A phenylalanine set between two cysteines, in a loop of the Flavobacterium copper chaperone PCu(A)C, is the landmark of the site studied here. Facing it is a helical minibinder of 76 residues. All structures and binding effects that follow are predicted by computation, not measured.

Target: MKQAVLFLSFLCMSCNCAKNQVNNSIVKKTSSSSCPNDGKCTTNLIENKSLNIKTDATGAIYYELTDNSKTSIIKFEYNKTVDTTFQDNSYREEVLFEIPNQFDEINLKDDKLELVKMIFGKHCFCKGQAGIFTIIKGKLNLKKKEKTTSFNLEFEILNIDHKIKKISGTIK

Starting binder: NEEEFRELQDDLLFLYRMLLQLMRELGMSPEEIEADLAEWKRIASGGPSPEVARRIREFIEIVRRMVQEYARLRQQ

Predicted starting complex, target first:
Amino acid sequence: MKQAVLFLSFLCMSCNCAKNQVNNSIVKKTSSSSCPNDGKCTTNLIENKSLNIKTDATGAIYYELTDNSKTSIIKFEYNKTVDTTFQDNSYREEVLFEIPNQFDEINLKDDKLELVKMIFGKHCFCKGQAGIFTIIKGKLNLKKKEKTTSFNLEFEILNIDHKIKKISGTIK
Amino acid sequence: NEEEFRELQDDLLFLYRMLLQLMRELGMSPEEIEADLAEWKRIASGGPSPEVARRIREFIEIVRRMVQEYARLRQQ
Repeated sequence: MKQAVLFLSFLCMSCNCAKNQVNNSIVKKTSSSSCPNDGKCTTNLIENKSLNIKTDATGAIYYELTDNSKTSIIKFEYNKTVDTTFQDNSYREEVLFEIPNQFDEINLKDDKLELVKMIFGKHCFCKGQAGIFTIIKGKLNLKKKEKTTSFNLEFEILNIDHKIKKISGTIK
Repeated sequence: NEEEFRELQDDLLFLYRMLLQLMRELGMSPEEIEADLAEWKRIASGGPSPEVARRIREFIEIVRRMVQEYARLRQQ
């Protein structure tokens, strides 16, 4: 008991954060309806990765990215601008989905969104609302033309309040 | 009482989930944190005790601070 608590605290103090972010294309344009005014939104293409959705021993969904030369990940992220000197006010939402590296057009709706492993993450000090959820209600339109990838997504997570309901982006 | 003890357990579980998510995004191994959580679940399954409840409250503050620190690191 004491050793477990001390071990956790000791681990935190000795942590060196590993760099795990690869340089990615940045979306140059987004619609104004895709980002609330109180924060910042980004869209990244994480090349040559698969999205692996897992469940931990507590029953919570999480994800991992693994190398795959045939697929890539689109990651949209909304970060609310907060005063970091104040307590537990951080707020972040994310959407991830997996796309093949070679395609012309993909249109998916509702339960078919699982074909691209679409997930939503809400991260905040908001017990009962935070977590990672599979997206099973929405509509994705995804196109690739001359190395430019564009997409439009509308979605909803039942019984979870979330700020992002529509996202769109262009990745060159 | 049992209800208050259950609320403490839920609060600790929630904070552990937040910590684990942040650690994964930072490329850190969650293995030791997952083991710690499993140990706390075993200890708490023996039922409420004033001493166990006090230790859970202390640990809640530790994990909350770690969550805040790792959230700050993620944004850099």

The binder's first helix makes most of the contacts, meeting the target's Phe125 and Lys127 in that loop, Thr58 in another, and the strand residues Tyr62, Arg92 and His123. Substitutions are always in the binder, and each mutant is compared with its parent, the best design so far.

The first mutant is Asp11Val/Phe14Leu/Gln75Ala. In the parent, Asp11 forms a salt bridge with target Lys127, Phe14 rests against target Phe125, Cys126, Lys127 and Ala130, and Gln75 grazes target Asn79. Predicted binding is reduced, and no reliable pose emerges. Losing both a charge pair and an aromatic ring probably loosens the hold on the loop.

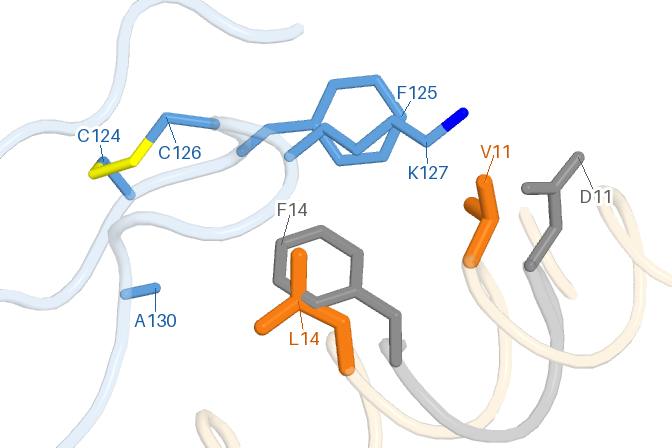
Phe14Leu and Asp11Val beside target Phe125, Cys126 and Lys127, with old side chains gray, new ones orange and target residues blue. Dashes in these pictures mark polar contacts in a single prediction; some don't hold up in repeat predictions, and the text doesn't count them.

Asp10Ala/Arg24Lys/Asp36Asn alters Arg24, which lies against target Tyr62, and two aspartates that brush target Lys127 and Val5, respectively. The combination is predicted to be strongly deleterious, leaving the binder's placement uncertain. Lysine keeps the charge but lacks arginine's flat guanidinium group, which may suit the tyrosine ring, though the other substitutions could contribute.

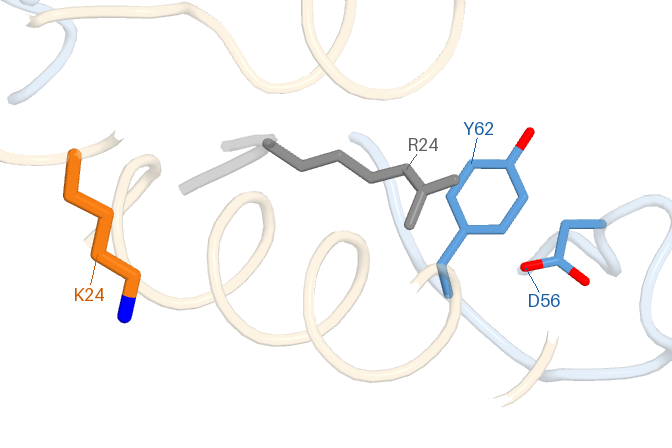
Arg24Lys, overlaid on the parent's pose, near target Asp56 and Tyr62.

In Met18Gln/Glu39Arg/Arg64Phe, the original Met18 contacts target Cys124 and Phe125, Glu39 has no steady partner, and Arg64, on helix 3, pairs with target Asp88. Predicted binding is greatly improved, and this mutant becomes the parent. Gln18 hydrogen-bonds to the Cys124 backbone while still touching Phe125, Phe64 joins it against that ring, and Arg39 grazes target Gln3. The pose shifts, parting binder Arg74 from target Glu77 and Arg92. A polar anchor plus aromatic packing plausibly secures the loop, but no single substitution can take the credit.

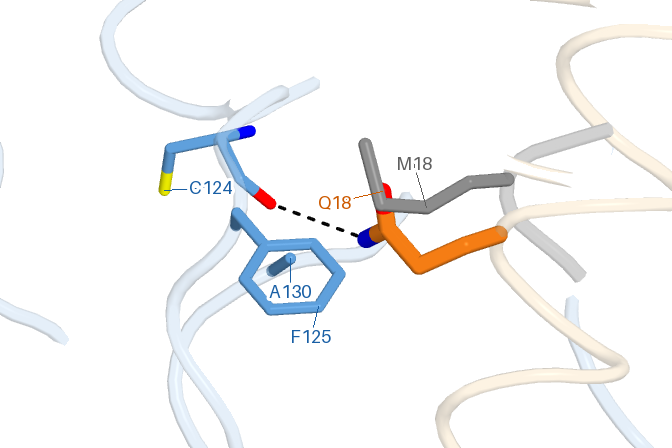
Met18Gln with target Cys124, Phe125 and Ala130.

Gln18Glu/Met28Lys replaces that glutamine and a loop methionine in faint contact with target Cys17. Predicted binding falls sharply. Glu18 turns to target Arg92 and His123, making a salt bridge and a hydrogen bond, while Lys28 finds no steady partner. The binder moves, losing the Cys124 bond, its Glu25 bridge to Arg92 and packing against target Cys126 and Ala57. Glutamate lacks the amide's hydrogen-bond donor, and its new contacts apparently cost more than they return.

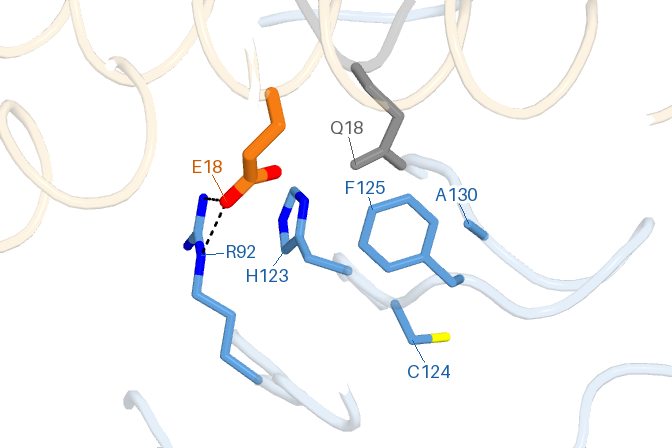
Gln18Glu among target Arg92, His123, Cys124 and Phe125.

Phe14Trp enlarges the ring lying across target Phe125, Cys126 and Lys127. It is predicted to be deleterious. Tryptophan touches the same residues, but the pose shifts and binder Gln18 loses its backbone hydrogen bond, suggesting that the extra bulk displaces a neighbor.

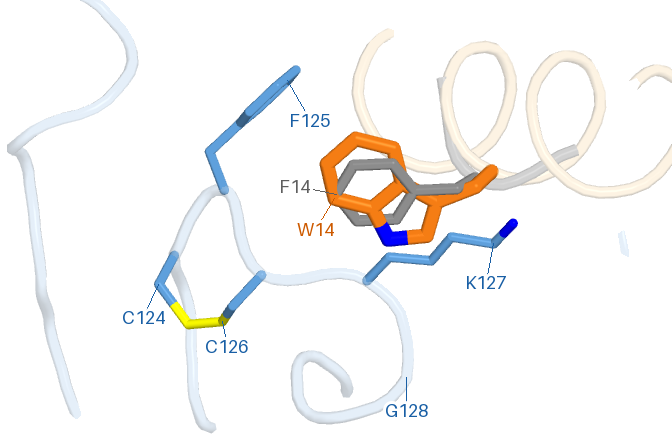
Phe14Trp against the target loop from Cys124 to Gly128.

Phe14Leu/Arg24Asn/Glu32Tyr changes that same ring, along with Arg24, now paired with target Asp56 beside Tyr62, and Glu32, which leans on target Phe10. Predicted binding is much reduced, with no dependable pose. Shorter side chains at 14 and 24 may weaken separate footholds of helix 1, while the tyrosine's role is unresolved.

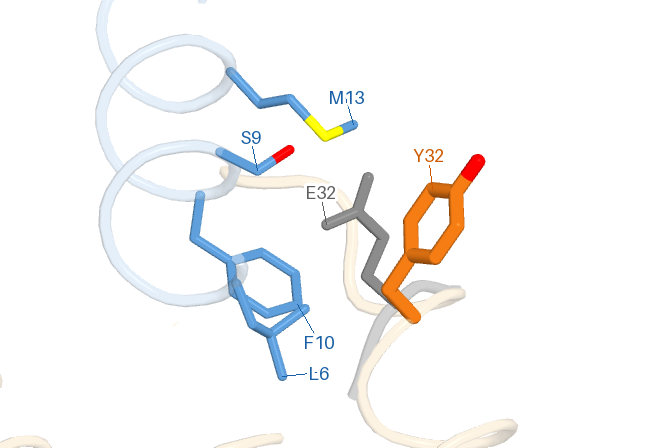
Glu32Tyr, overlaid on the parent's pose, near target Leu6, Ser9, Phe10 and Met13.

Leu37Ala trims a helix 2 side chain that sits against target Ala57 and Thr58. It is predicted to be beneficial and is carried forward. Ala37 only skims Thr58, but binder Arg24 and Glu34 now press against target Asp56, despite the glutamate's like charge. The smaller residue may let its neighbors settle closer.

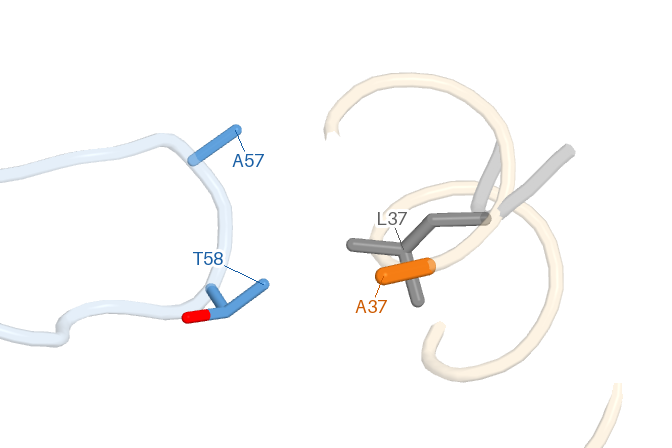
Leu37Ala beside target Ala57 and Thr58.

Phe14Tyr/Val63Gly/Val67Gly alters the loop-facing phenylalanine and two helix 3 valines. Val63 has no steady target contact, and Val67 lightly touches target Phe125. The predicted effect is strongly deleterious, and the binder cannot be placed reliably. Glycines tend to destabilize helices, so the added hydroxyl cannot be judged alone.

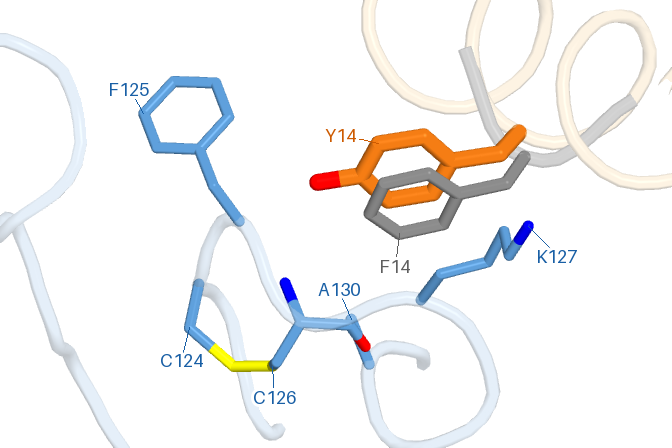
Phe14Tyr with target Phe125, Cys126 and Lys127.

Gln18Glu/Ser29Lys/Glu34Ser changes the glutamine bonded to target Cys124, a loop serine without a steady partner, and the glutamate against target Asp56 and Ala57. Predicted binding drops steeply, and no clear pose is found. Both mutants carrying Gln18Glu fare badly, which casts suspicion on it, although neither isolates it.

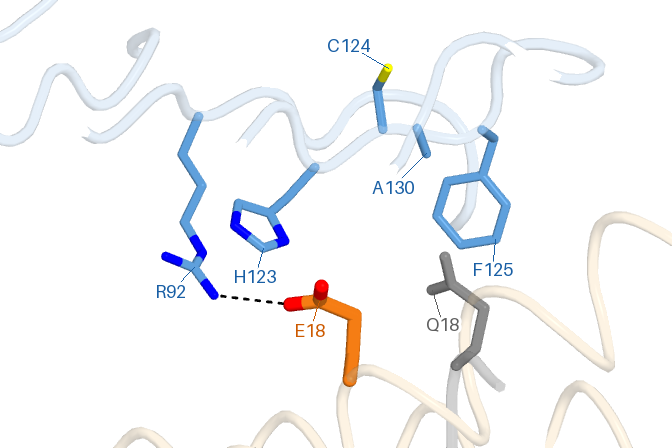
Gln18Glu near target Arg92, His123, Cys124 and Phe125.

Asp11Ser/Leu15Ile exchanges the aspartate paired with target Lys127 and a leucine against target Phe125. This mutant is predicted to be strongly deleterious. Ser11 hydrogen-bonds to the lysine, and Ile15 still meets the ring. A neutral bond may be a poor replacement for a salt bridge, and beta-branched isoleucine generally suits a helix less well than leucine.

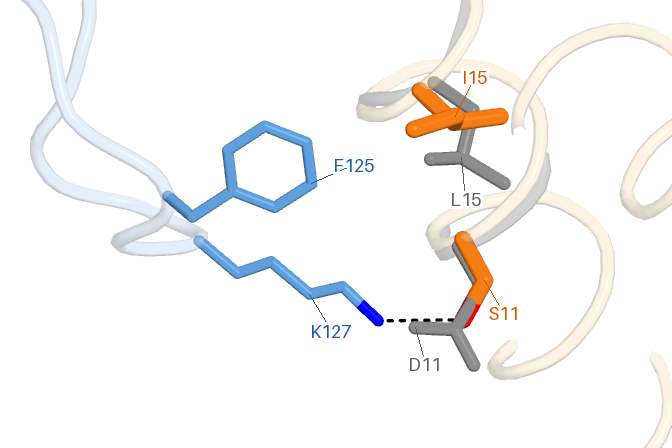
Asp11Ser and Leu15Ile with target Lys127 and Phe125.

Arg24Phe/Gly27Leu replaces the arginine that engages target Asp56 and Tyr62, plus a loop glycine with no lasting target contact. Predicted binding is greatly reduced, and the pose becomes uncertain. Phenylalanine cannot form the salt bridge, and leucine may also strain the binder's turn.

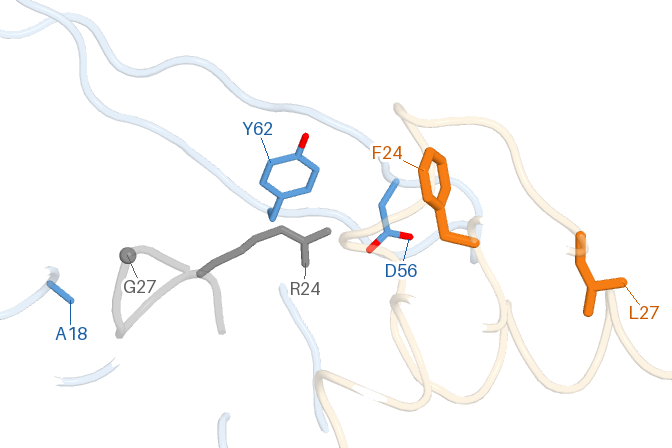
Arg24Phe and Gly27Leu, overlaid on the parent's pose, with target Ala18, Asp56 and Tyr62.

Met66Arg/Gln75Ala lies on helix 3, where Met66 has no steady target partner and Gln75 just reaches target Thr84. Predicted binding improves, making this the new parent. Neither new residue holds a target contact, but the pose shifts: binder Trp40 settles on target Thr58, and binder Glu34 leaves target Asp56 and Ala57. Added packing and relieved repulsion may help, though the contacts do not explain what causes the shift.

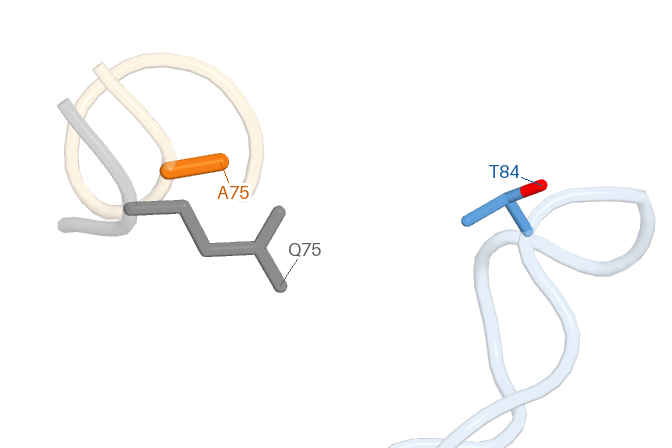
Gln75Ala near target Thr84.

In Asp10Pro/Glu25Leu/Phe64Arg, the outgoing Asp10 brushes target Lys127, Glu25 bridges to target Arg92, and Phe64 rests on target Phe125. The set is predicted to be highly deleterious and yields no trustworthy pose. A proline within helix 1, a lost charge pair and lost aromatic packing could each be responsible.

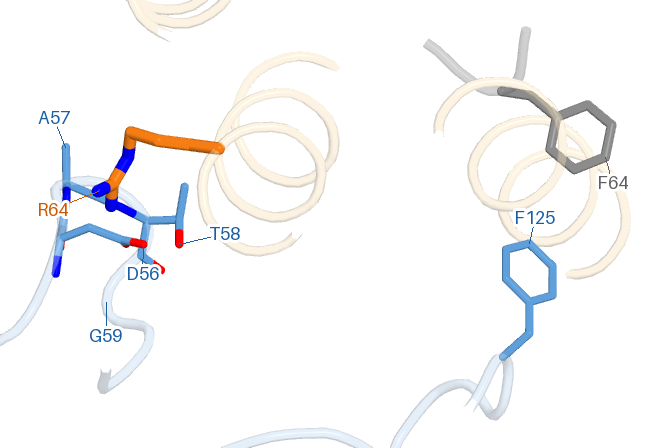
Phe64Arg, overlaid on the parent's pose, with target Phe125 and Asp56 through Gly59.

Asp11Tyr changes only the aspartate bridged to target Lys127. Predicted binding is reduced. The tyrosine merely grazes target Phe125 and Lys127, and in the shifted pose binder Arg74 hydrogen-bonds to target Ser90. That gain apparently fails to repay the lost salt bridge.

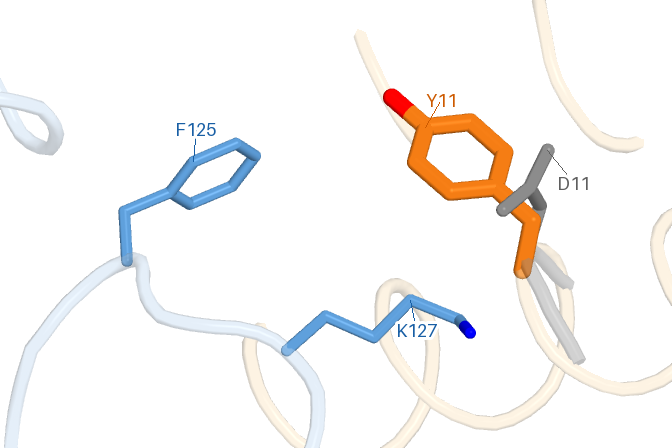
Asp11Tyr beside target Phe125 and Lys127, with the parent overlaid on the new pose.

Arg24Trp/Trp40Lys swaps out the arginine at target Asp56 and Tyr62 and the tryptophan on target Thr58. A large loss of binding is predicted, with no well-defined pose. The lost tryptophan packing may matter, and the result again fits a need for arginine's combination of charge and shape at 24.

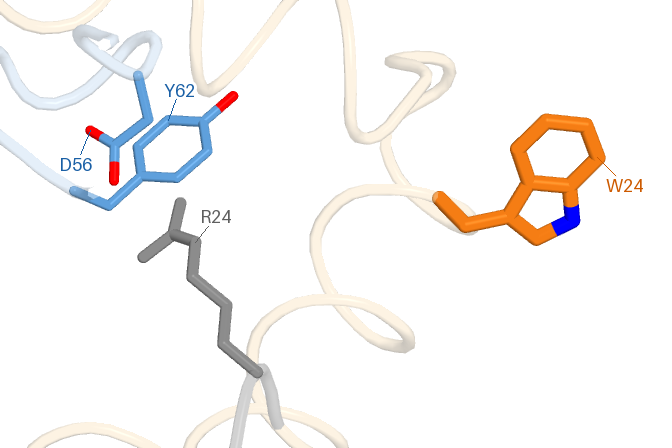
Arg24Trp, overlaid on the parent's pose, near target Asp56 and Tyr62.

Leu20Met alters a helix 1 residue in only glancing contact with target Asp56 and Thr58. It is predicted to be deleterious. Methionine touches them just as lightly, but the binder moves, losing its Arg24 salt bridge and Trp40 packing. Its Glu34 gains a hydrogen bond to the target's Ala57 backbone but returns to the like-charged Asp56, so the cost seems indirect.

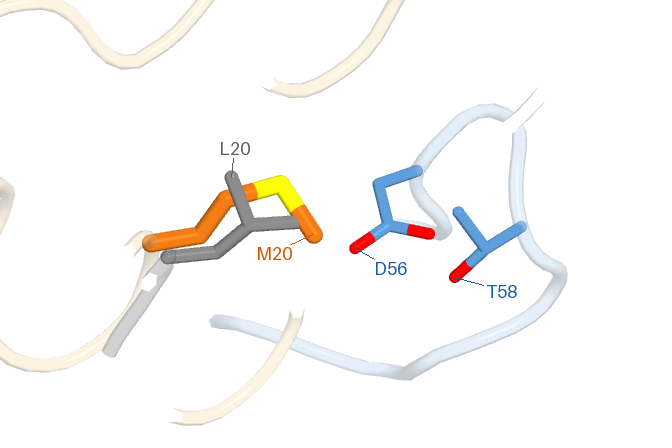
Leu20Met beside target Asp56 and Thr58, with the parent overlaid on the new pose.

The best design overall is Met18Gln/Leu37Ala/Glu39Arg/Arg64Phe/Met66Arg/Gln75Ala, with a confidently modelled interface and predicted binding much improved over the start.

Final binder: NEEEFRELQDDLLFLYRQLLQLMRELGMSPEEIEADAARWKRIASGGPSPEVARRIREFIEIVFRRVQEYARLRAQ

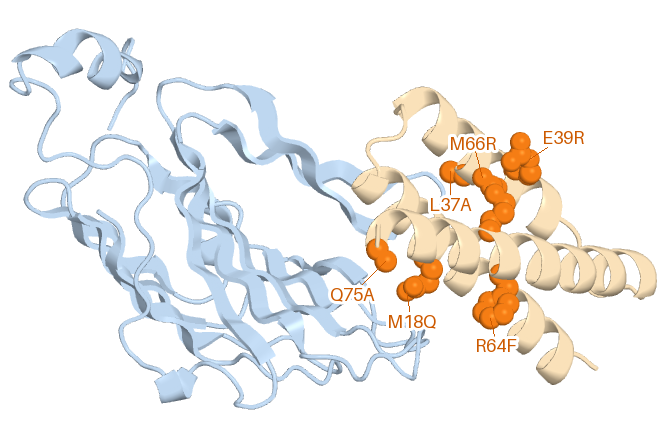
The final complex, with the target pale blue, the binder pale orange and side chains that differ from the start as orange spheres.

The predictions favor a binder that surrounds target Phe125 with Phe14, Leu15 and Phe64, and offers the neighboring Cys124 backbone a neutral amide from Gln18. Complementary charges flank this center: binder Glu7 and Asp11 meet target Lys127, binder Glu25 meets target Arg92, and binder Arg24 meets target Asp56 while lying on Tyr62. Target Thr58 takes hydrogen bonds from binder Arg17 and packing from Leu13 and Trp40, with a small residue preferred at binder position 37. Binder Gln21 covers target His123, although it, like positions 7, 13 and 17, is never varied.

The predictions disfavor tryptophan at 14, methionine at 20 and loss of the acid at 11. Less directly, since the evidence comes from combined substitutions, they argue against glutamate at 18, replacing Arg24, and putting glycine or proline within the helices.